Interviewer: The target is the anti-FlhC(2)FlhD(4) factor YdiV from Enterobacteriaceae: MEVIYIAEPIISTNTNKLIAVELLSRFYSKTGVPLSTQRVLSTFTTTMKINLLKSQIKAIISHRDFFERHETLCSVNVDYETCLYISCDNEIQKVISKNKFIVLEISETYPELTQENDVIPFLCSLTEYIWLDDFGSRNSTMHTAMKNKYHAIKLDKLFFQENIQKPYFEGIINNLKRLCPNIIAEGVENIYYNGLSTKTGLWGTQGYFFPSMPLSEIKHINSAWL

The starting nanobody, numbered sequentially along its chain, is: QVQLQESGGGLVQSGGSLRLSCAASRNVDETLRMGWYRQAPGNQRELVASIISNGRTYYVDSVKGRFTISRDIAENTVYLQMNSLNPEDTAVYYCKGLFLVDGRLRWYWGKGTQVTVSS

In silico complex, binder last:
């Protein structure tokens, strides 16, 4: 089984410049057949998840010159177990705090995020770049967003797509911006959604309208975004 | 299976001190975190203090300056020194540990120990 890292661009609604990329993992059989990411990760032990996280961070750091030169962030997705591991491991904490372009993207759908009162606050003290993912999904609330000082909040794709045209959407964004000024929308799949997103006070947008690429090719990203 | 064995609870007068202990069994790959939780009647269980593998500690505001968490790595034991106790500290105190066991991250609870602070 082989893994390839993909960079998904996150583009400023104000400047049309690259703010960040989201690092995603793609799994392939030895014969090159794409594997389900969800199914592959469901088989991982905690040790295997930790090793994947370390490999992801190492890959991001191998492109440090790009991220620093262009002031571009790179997010890595962390689940409940990897959050707990990071909170307990000195070496990974040093690596994260030293490489300020690394962002920890945390799903709010993990119920334990609110039950271990010290974990997320510690991660926020370790690095300023903690993002809350999946806002507007079944378990996301304004109350959850109030609990910690997140650097950015990412709207769930379906939440964004279903609500962008509704009159109350701007009110939700304005309320969120009082807690966190940087709101990212997922699911910008075409020029129509891109046009709608520029009028809403969003900080950044992500989706198929902005093509992804292998992390290994990040130097060749669309130069109009740099 | 990891077992957590608590001791040190009891009845104490207001202003007094107690020291809680929680010993973890040795059948783990790694001890990542140990902590104390408490549950007073009618309340939810709350985190009181934790200590992680590198020695870093956390305390809930209501116990800062009065309680000290520490550990003995060789004995795989965590302690909670509770000073200047008041009746509001009355609760069942639970030890909780986070361990790596056979490559998997697992939480284990102790059975709890009663702490009662009389006026």
């Amino acid at each position: 089984m082989e893994v390839i890292y993909i960079a998904e661009p996150i583009i400023s609604t104000n400047t049309n410049k690259l703010i960040a990329v989201e690092l995603l993992s793609r799994f392939y059989s030895k014969t090159g057949v794409p594997l389900s990411t969800q199914r592959v990760l469901s088989t991982f032990t905690t040790t295997m998840k930790i090793n994947l996280l370390k490999s992801q961070i190492k890959a991001i750091i191998s492109h440090r010159d790009f991220f620093e030169r262009h002031e571009t962030l790179c997010s890595v997705n962390v689940d409940y177990e990897t959050c707990l591991y990071i909170s307990c491991d000195n070496e990974i904490q040093k690596v994260i705090s030293k490489n300020k372009f690394i962002v920890l993207e945390i799903s709010e759908t993990y119920p334990e995020l609110t039950q271990e009162n010290d974990v997320i606050p510690f991660l926020c003290s370790l690095t300023e770049y903690i993002w809350l993912d999946d806002f507007g999904s079944r378990n996301s609330t304004m109350h959850t967003a109030m609990k910690n000082k997140y650097h950015a909040i990412k709207l769930d794709k379906l939440f964004f797509q279903e609500n962008i045209q509704k009159p109350y959407f701007e009110g939700i964004i304005n309320n969120l911006k009082r807690l966190c000024p940087n709101i990212i929308a997922e699911g910008v799949e075409n020029i129509y959604y891109n046009g709608l997103s520029t009028k809403t006070g969003l900080w950044g947008t992500q989706g198929y309208f902005f093509p992804s690429m292998p992390l290994s090719e990040i130097k060749h990203i669309n130069s109009a975004w740099l | 299976q990891v077992q957590l064995q608590e001791s040190g609870g009891g009845l104490v007068q207001s202003g007094g001190s107690l020291r809680l202990s929680c010993a973890a069994s040795r059948n783990v790959d790694e001890t990542l975190r140990m902590g104390w939780y408490r549950q007073a009647p009618g309340n939810q269980r709350e985190l009181v203090a934790s200590i992680i593998s590198n020695g870093r500690t956390y305390y809930v505001d209501s116990v800062k300056g009065r309680f000290t968490i520490s550990r003995d790595i060789a004995e795989n034991t965590v302690y909670l020194q509770m000073n200047s106790l008041n009746p509001e500290d009355t609760a069942v105190y639970y030890c909780k540990g986070l361990f790596l066991v056979d490559g998997r991250l697992r939480w284990y609870w102790g059975k709890g120990t009663q702490v009662t602070v009389s006026s």

Designer: All structures and binding effects here are predictions, not experimental findings.

Interviewer: Do the binder swaps R56→L and L105→S improve or worsen binding?

Designer: They greatly worsen predicted binding. In CDR2, R56 rests against target F122, while L105 in CDR3 nestles among target T46, E81 and L84. Serine probably leaves that patch uncovered, but the candidate has no reliable pose, and either swap could be responsible.

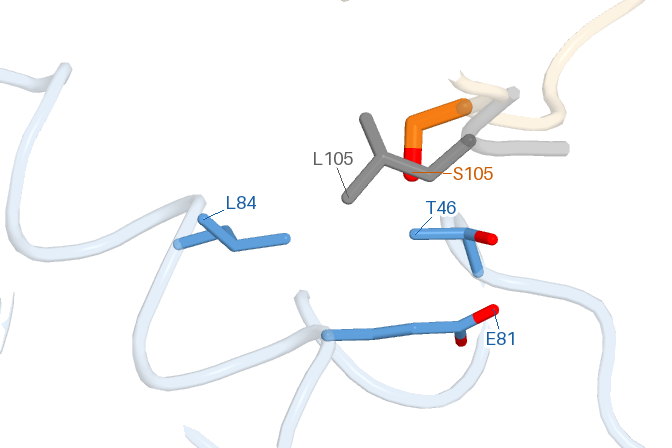
L105→S laid onto the parent's pose, with the old side chain gray, the new one orange and target T46, E81 and L84 blue. The close-ups each come from a single predicted structure, whose polar contacts are dashed; the text counts only contacts that most of the models share.

Interviewer: Is S53→F with G103→L expected to enhance or reduce affinity?

Designer: It's expected to reduce it sharply. S53 in CDR2 hydrogen-bonds to the backbone of target C88, and G103 in CDR3 pairs backbone to backbone with target T46 and T47. Such a close approach may leave no room for leucine, though no dependable complex emerges to confirm it.

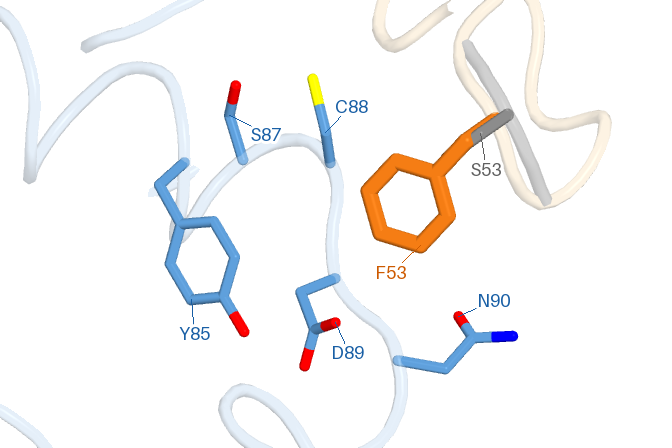
S53→F overlaid on the parent's pose, near target S87, C88 and D89.

Interviewer: Assess whether G103→V with R104→K damages binding.

Designer: It does; predicted binding suffers badly, and the binder's placement becomes uncertain. R104 lies against target T45 in the parent, and lysine keeps its charge. I suspect the valine more, since its branching restricts backbone shapes that glycine allows.

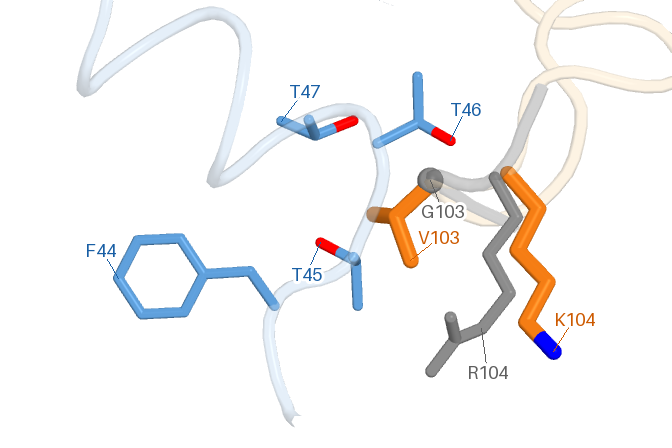
G103→V and R104→K beside target F44, T45, T46 and T47.

Interviewer: I52→V plus S53→M: good idea or bad idea?

Designer: Good idea; predicted affinity rises, and this becomes the parent. In CDR2, the smaller valine keeps isoleucine's contact with target C88. Methionine gives up serine's hydrogen bond and finds no lasting partner, so that bond looks dispensable. The contacts don't explain the gain.

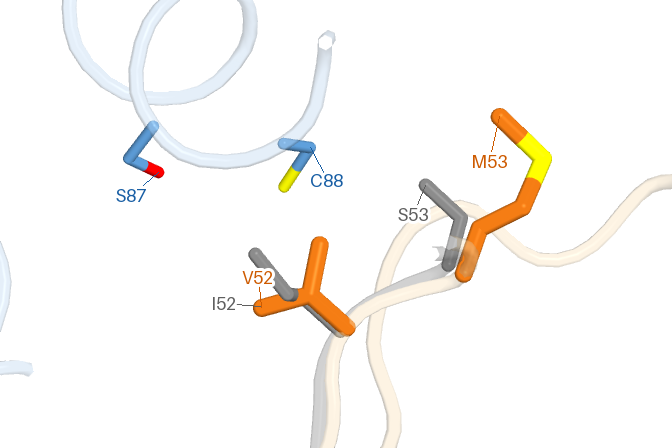
I52→V and S53→M beside target S87 and C88.

Interviewer: Is the candidate with R33→H and L105→W going to bind worse?

Designer: Yes, far worse in the prediction, with no trustworthy pose. R33 in CDR1 forms a salt bridge with target D118, which the shorter, mostly neutral histidine is unlikely to keep. Tryptophan may also crowd target T46 and E81, where leucine fits.

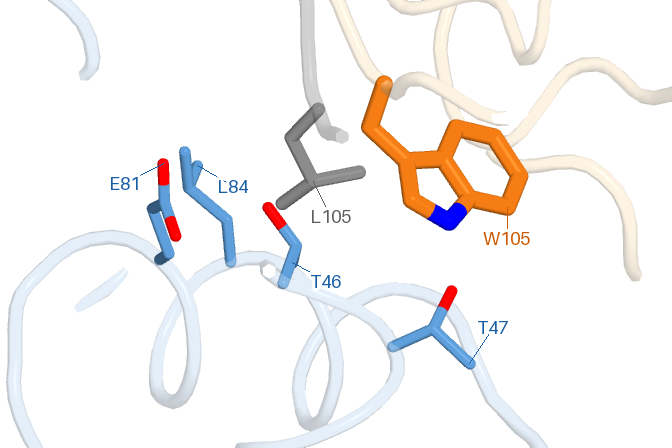
L105→W overlaid on the parent's pose, near target T46, E81 and L84.

Interviewer: Can you tell me whether L32→S with S50→Q helps or hurts?

Designer: It's predicted to hurt a great deal. L32 in CDR1 leans on target C88, and S50 in CDR2 hydrogen-bonds to target D118. The first swap sheds nonpolar surface and the second may overreach its partner, but without a settled pose that's only inference.

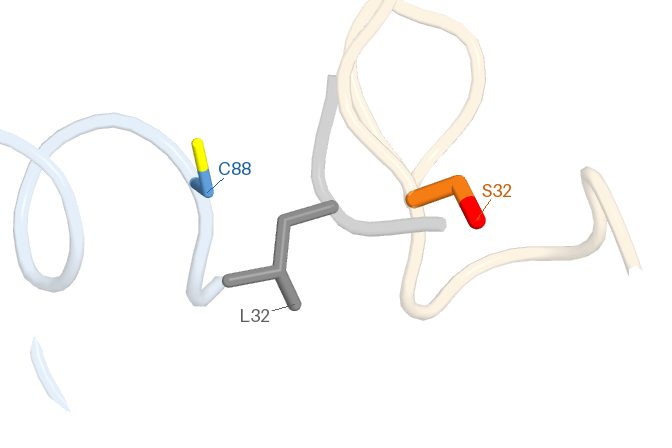
L32→S overlaid on the parent's pose, beside target C88.

Interviewer: Should K96→D with L100→Y enhance or reduce affinity?

Designer: The expectation is a large reduction, and no convincing complex forms. Both positions lie in CDR3. L100 only grazes target T47, whereas K96 makes a salt bridge with target E116. Aspartate would put like charges together, the likelier cause, although tyrosine's bulk could contribute.

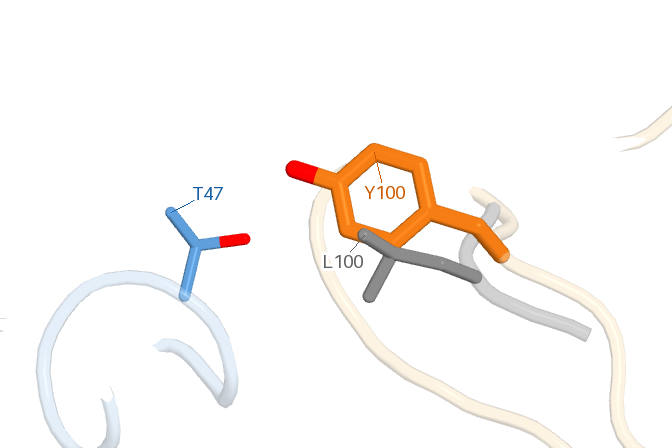
L100→Y overlaid on the parent's pose, beside target T47.

Interviewer: Does N54→G with W107→K damage binding?

Designer: It doesn't; predicted binding improves, and both swaps join the parent. In CDR2, N54 touches and hydrogen-bonds to target N90. Glycine instead uses its backbone to bond with both N90 and the backbone of target C88, perhaps because the loop can settle closer. In CDR3, W107 hydrogen-bonds to target Y80 and covers L84 and E116. Lysine trades those contacts for a hydrogen bond to the backbone of target E112, and its charge may suit that acidic loop.

Elsewhere, binder M53 now meets target C88 and D89, and binder Y37 meets Q115, while the binder's L32 contact and S50 hydrogen bond fade. Neither swap can take the credit alone.

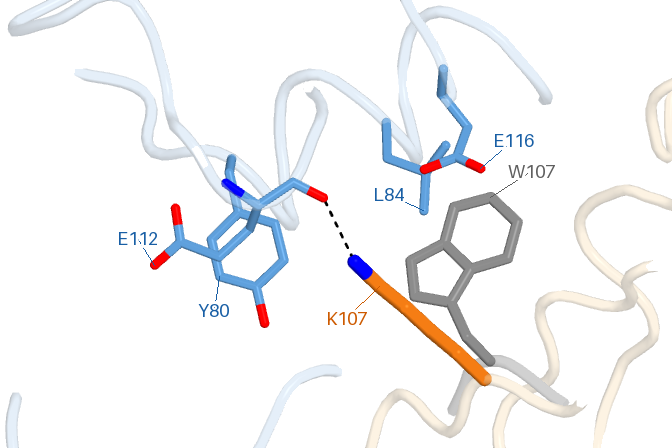
W107→K among target Y80, L84, E112 and E116.

Interviewer: What about S50→R with G54→T, good or bad?

Designer: Bad; computed binding drops steeply. R50 gains salt bridges to target E116 and D118, but binder R33 loses its contacts with both, and framework Y37 loses its hydrogen bond to E116. The new arginine seems to compete with established partners. Threonine still bonds to target N90 but lacks glycine's backbone pairing with C88.

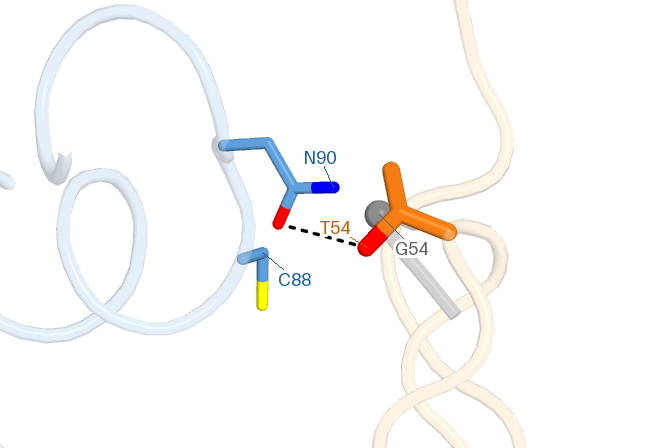
G54→T beside target C88 and N90.

Interviewer: Will R33→M with R56→L bind worse?

Designer: Yes, it's predicted to be much worse, with no credible pose. Methionine cannot replace R33's salt bridge to target D118. Leucine might cover target F122, but its side chain cannot supply R56's hydrogen bond to the backbone of target S87. Losing either arginine could matter.

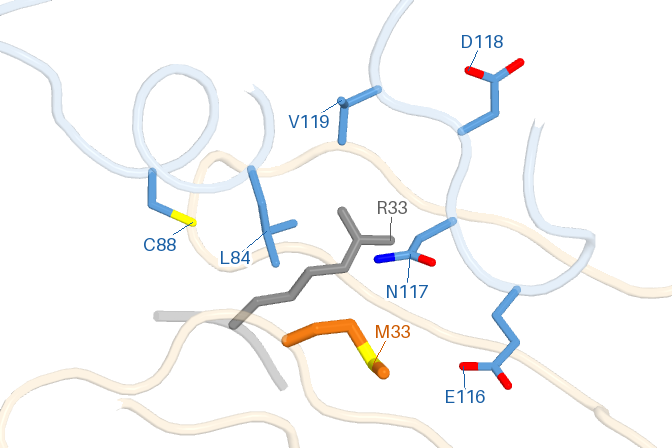
R33→M near target E116, N117 and D118.

Interviewer: Do L100→I and R104→Y improve or worsen binding?

Designer: Neither; the prediction looks neutral, so the parent stays. Isoleucine keeps leucine's contact with target T46, and tyrosine lies against T45 as arginine does. That suggests binder position 104 doesn't require a positive charge.

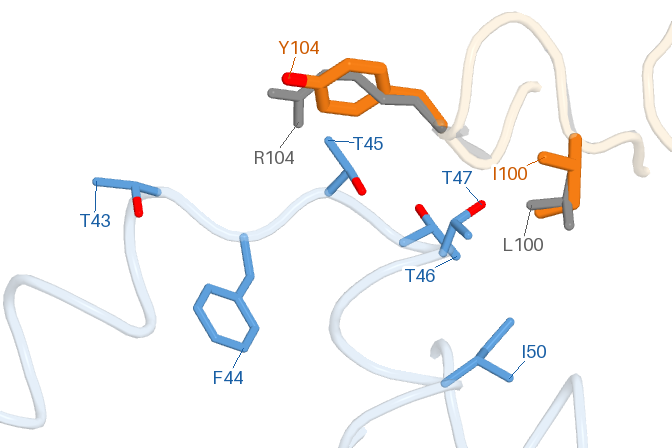
R104→Y and L100→I near target T45, T46 and T47.

Interviewer: Is L32→V with Y58→N expected to raise or lower affinity?

Designer: It's expected to lower it greatly. Valine actually sits more firmly on target Y85 and C88 than leucine does. In CDR2, however, asparagine only brushes target D118, where tyrosine makes solid contact. Framework L47 also leaves D118, and binder K107 loses its bond to E112. The aromatic ring may help seat the binder.

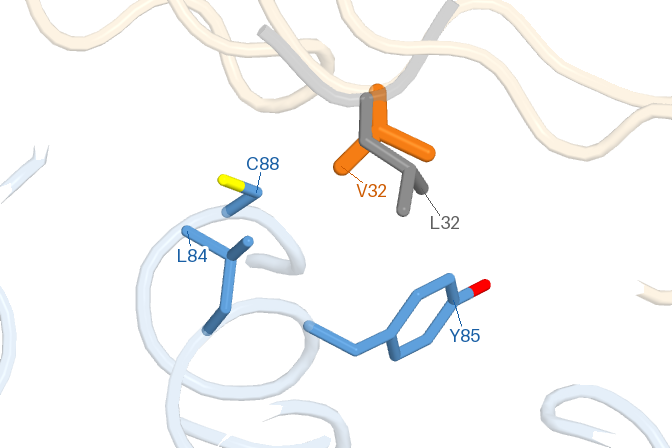
L32→V beside target L84, Y85 and C88.

Interviewer: Assess whether V52→M with G54→D harms binding.

Designer: It does; modelled binding suffers heavily. Methionine keeps valine's contact with target C88, but aspartate merely rests against N90, without glycine's backbone hydrogen bonds. Binder K107 again lets go of target E112. As with threonine, this hints that position 54 favors glycine, though neither candidate isolates it.

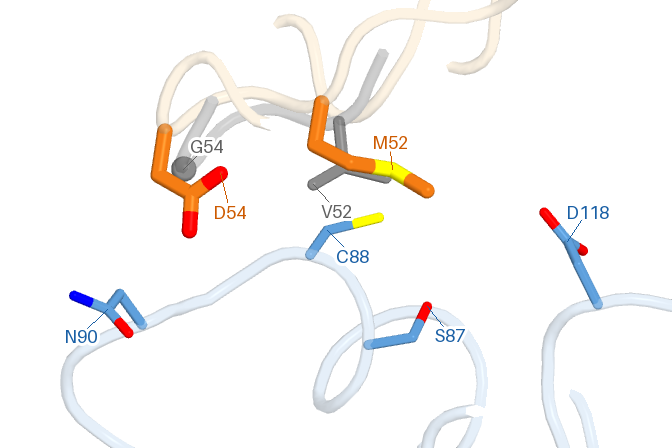
G54→D and V52→M near target S87, C88, N90 and D118.

Interviewer: R33→L plus R104→K: good idea or bad?

Designer: Bad idea; predicted binding falls a long way. Leucine loses arginine's hold on target E116 and D118 and only skims N117, while binder Y37, L47 and L98 lose contacts along that stretch. Lysine exchanges arginine's contact on target T45 for a glancing one on T46. The missing salt bridge is my main suspect, but lysine isn't cleared.

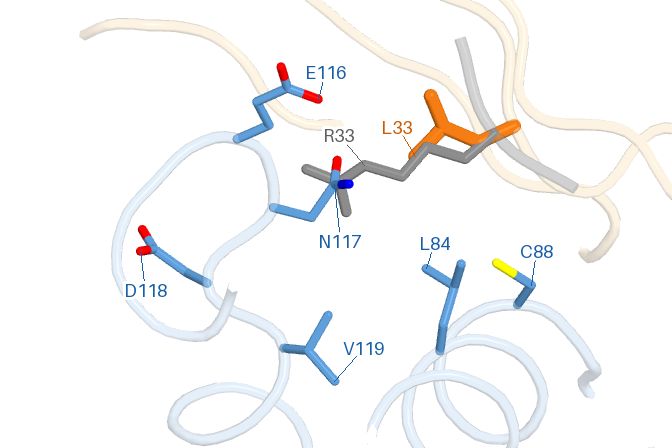
R33→L near target E116, N117 and D118.

Interviewer: Is L32→K with Y58→R going to bind worse?

Designer: Yes, far worse by prediction. L32 sits loosely beside target L84, Y85 and C88, a largely nonpolar patch that probably disfavors a charge. Arginine might seem a match for target D118, yet it removes the ring resting there. The pose is too uncertain to separate these effects.

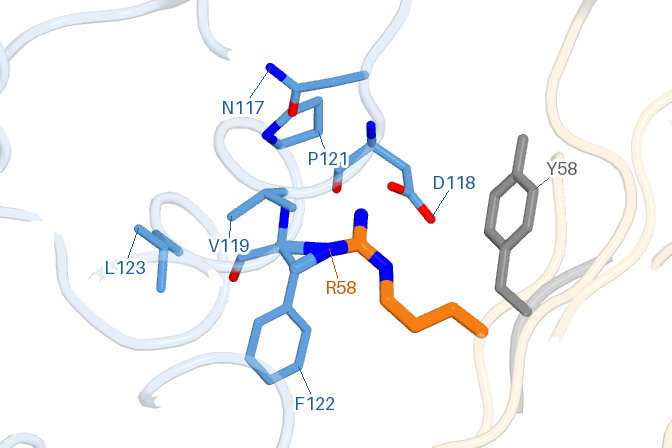
Y58→R near target N117, D118 and F122.

Interviewer: Which design comes out best overall?

Designer: The one carrying I52→V, S53→M, N54→G and W107→K. It has a confidently modelled interface and is predicted to bind far better than the start: QVQLQESGGGLVQSGGSLRLSCAASRNVDETLRMGWYRQAPGNQRELVASIVMGGRTYYVDSVKGRFTISRDIAENTVYLQMNSLNPEDTAVYYCKGLFLVDGRLRKYWGKGTQVTVSS

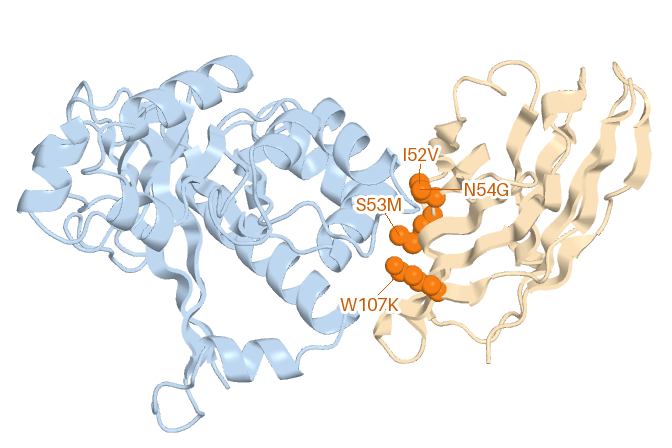
The final complex, with the target pale blue, the binder pale orange and the changed side chains as orange spheres.

Interviewer: So what does this target want from a binder?

Designer: The predictions favor well-placed positive charges along the target's acidic stretch: binder R33 at D118, K96 at E116 and K107 by the E112 backbone, supported by Y37, L47 and aromatic Y58. Against target C88 to N90, they favor a compact valine at 52, methionine at 53 and glycine at 54. Around target T46, they favor glycine at 103 for backbone pairing and a medium-sized hydrophobic side chain at 105, while 100 and 104 tolerate isoleucine and tyrosine.

They disfavor replacing R33 or those glycines, reversing the charge at 96, lengthening 50, removing the ring at 58, putting leucine at 56, or markedly resizing L105. Because the swaps come in pairs, each preference remains an inference.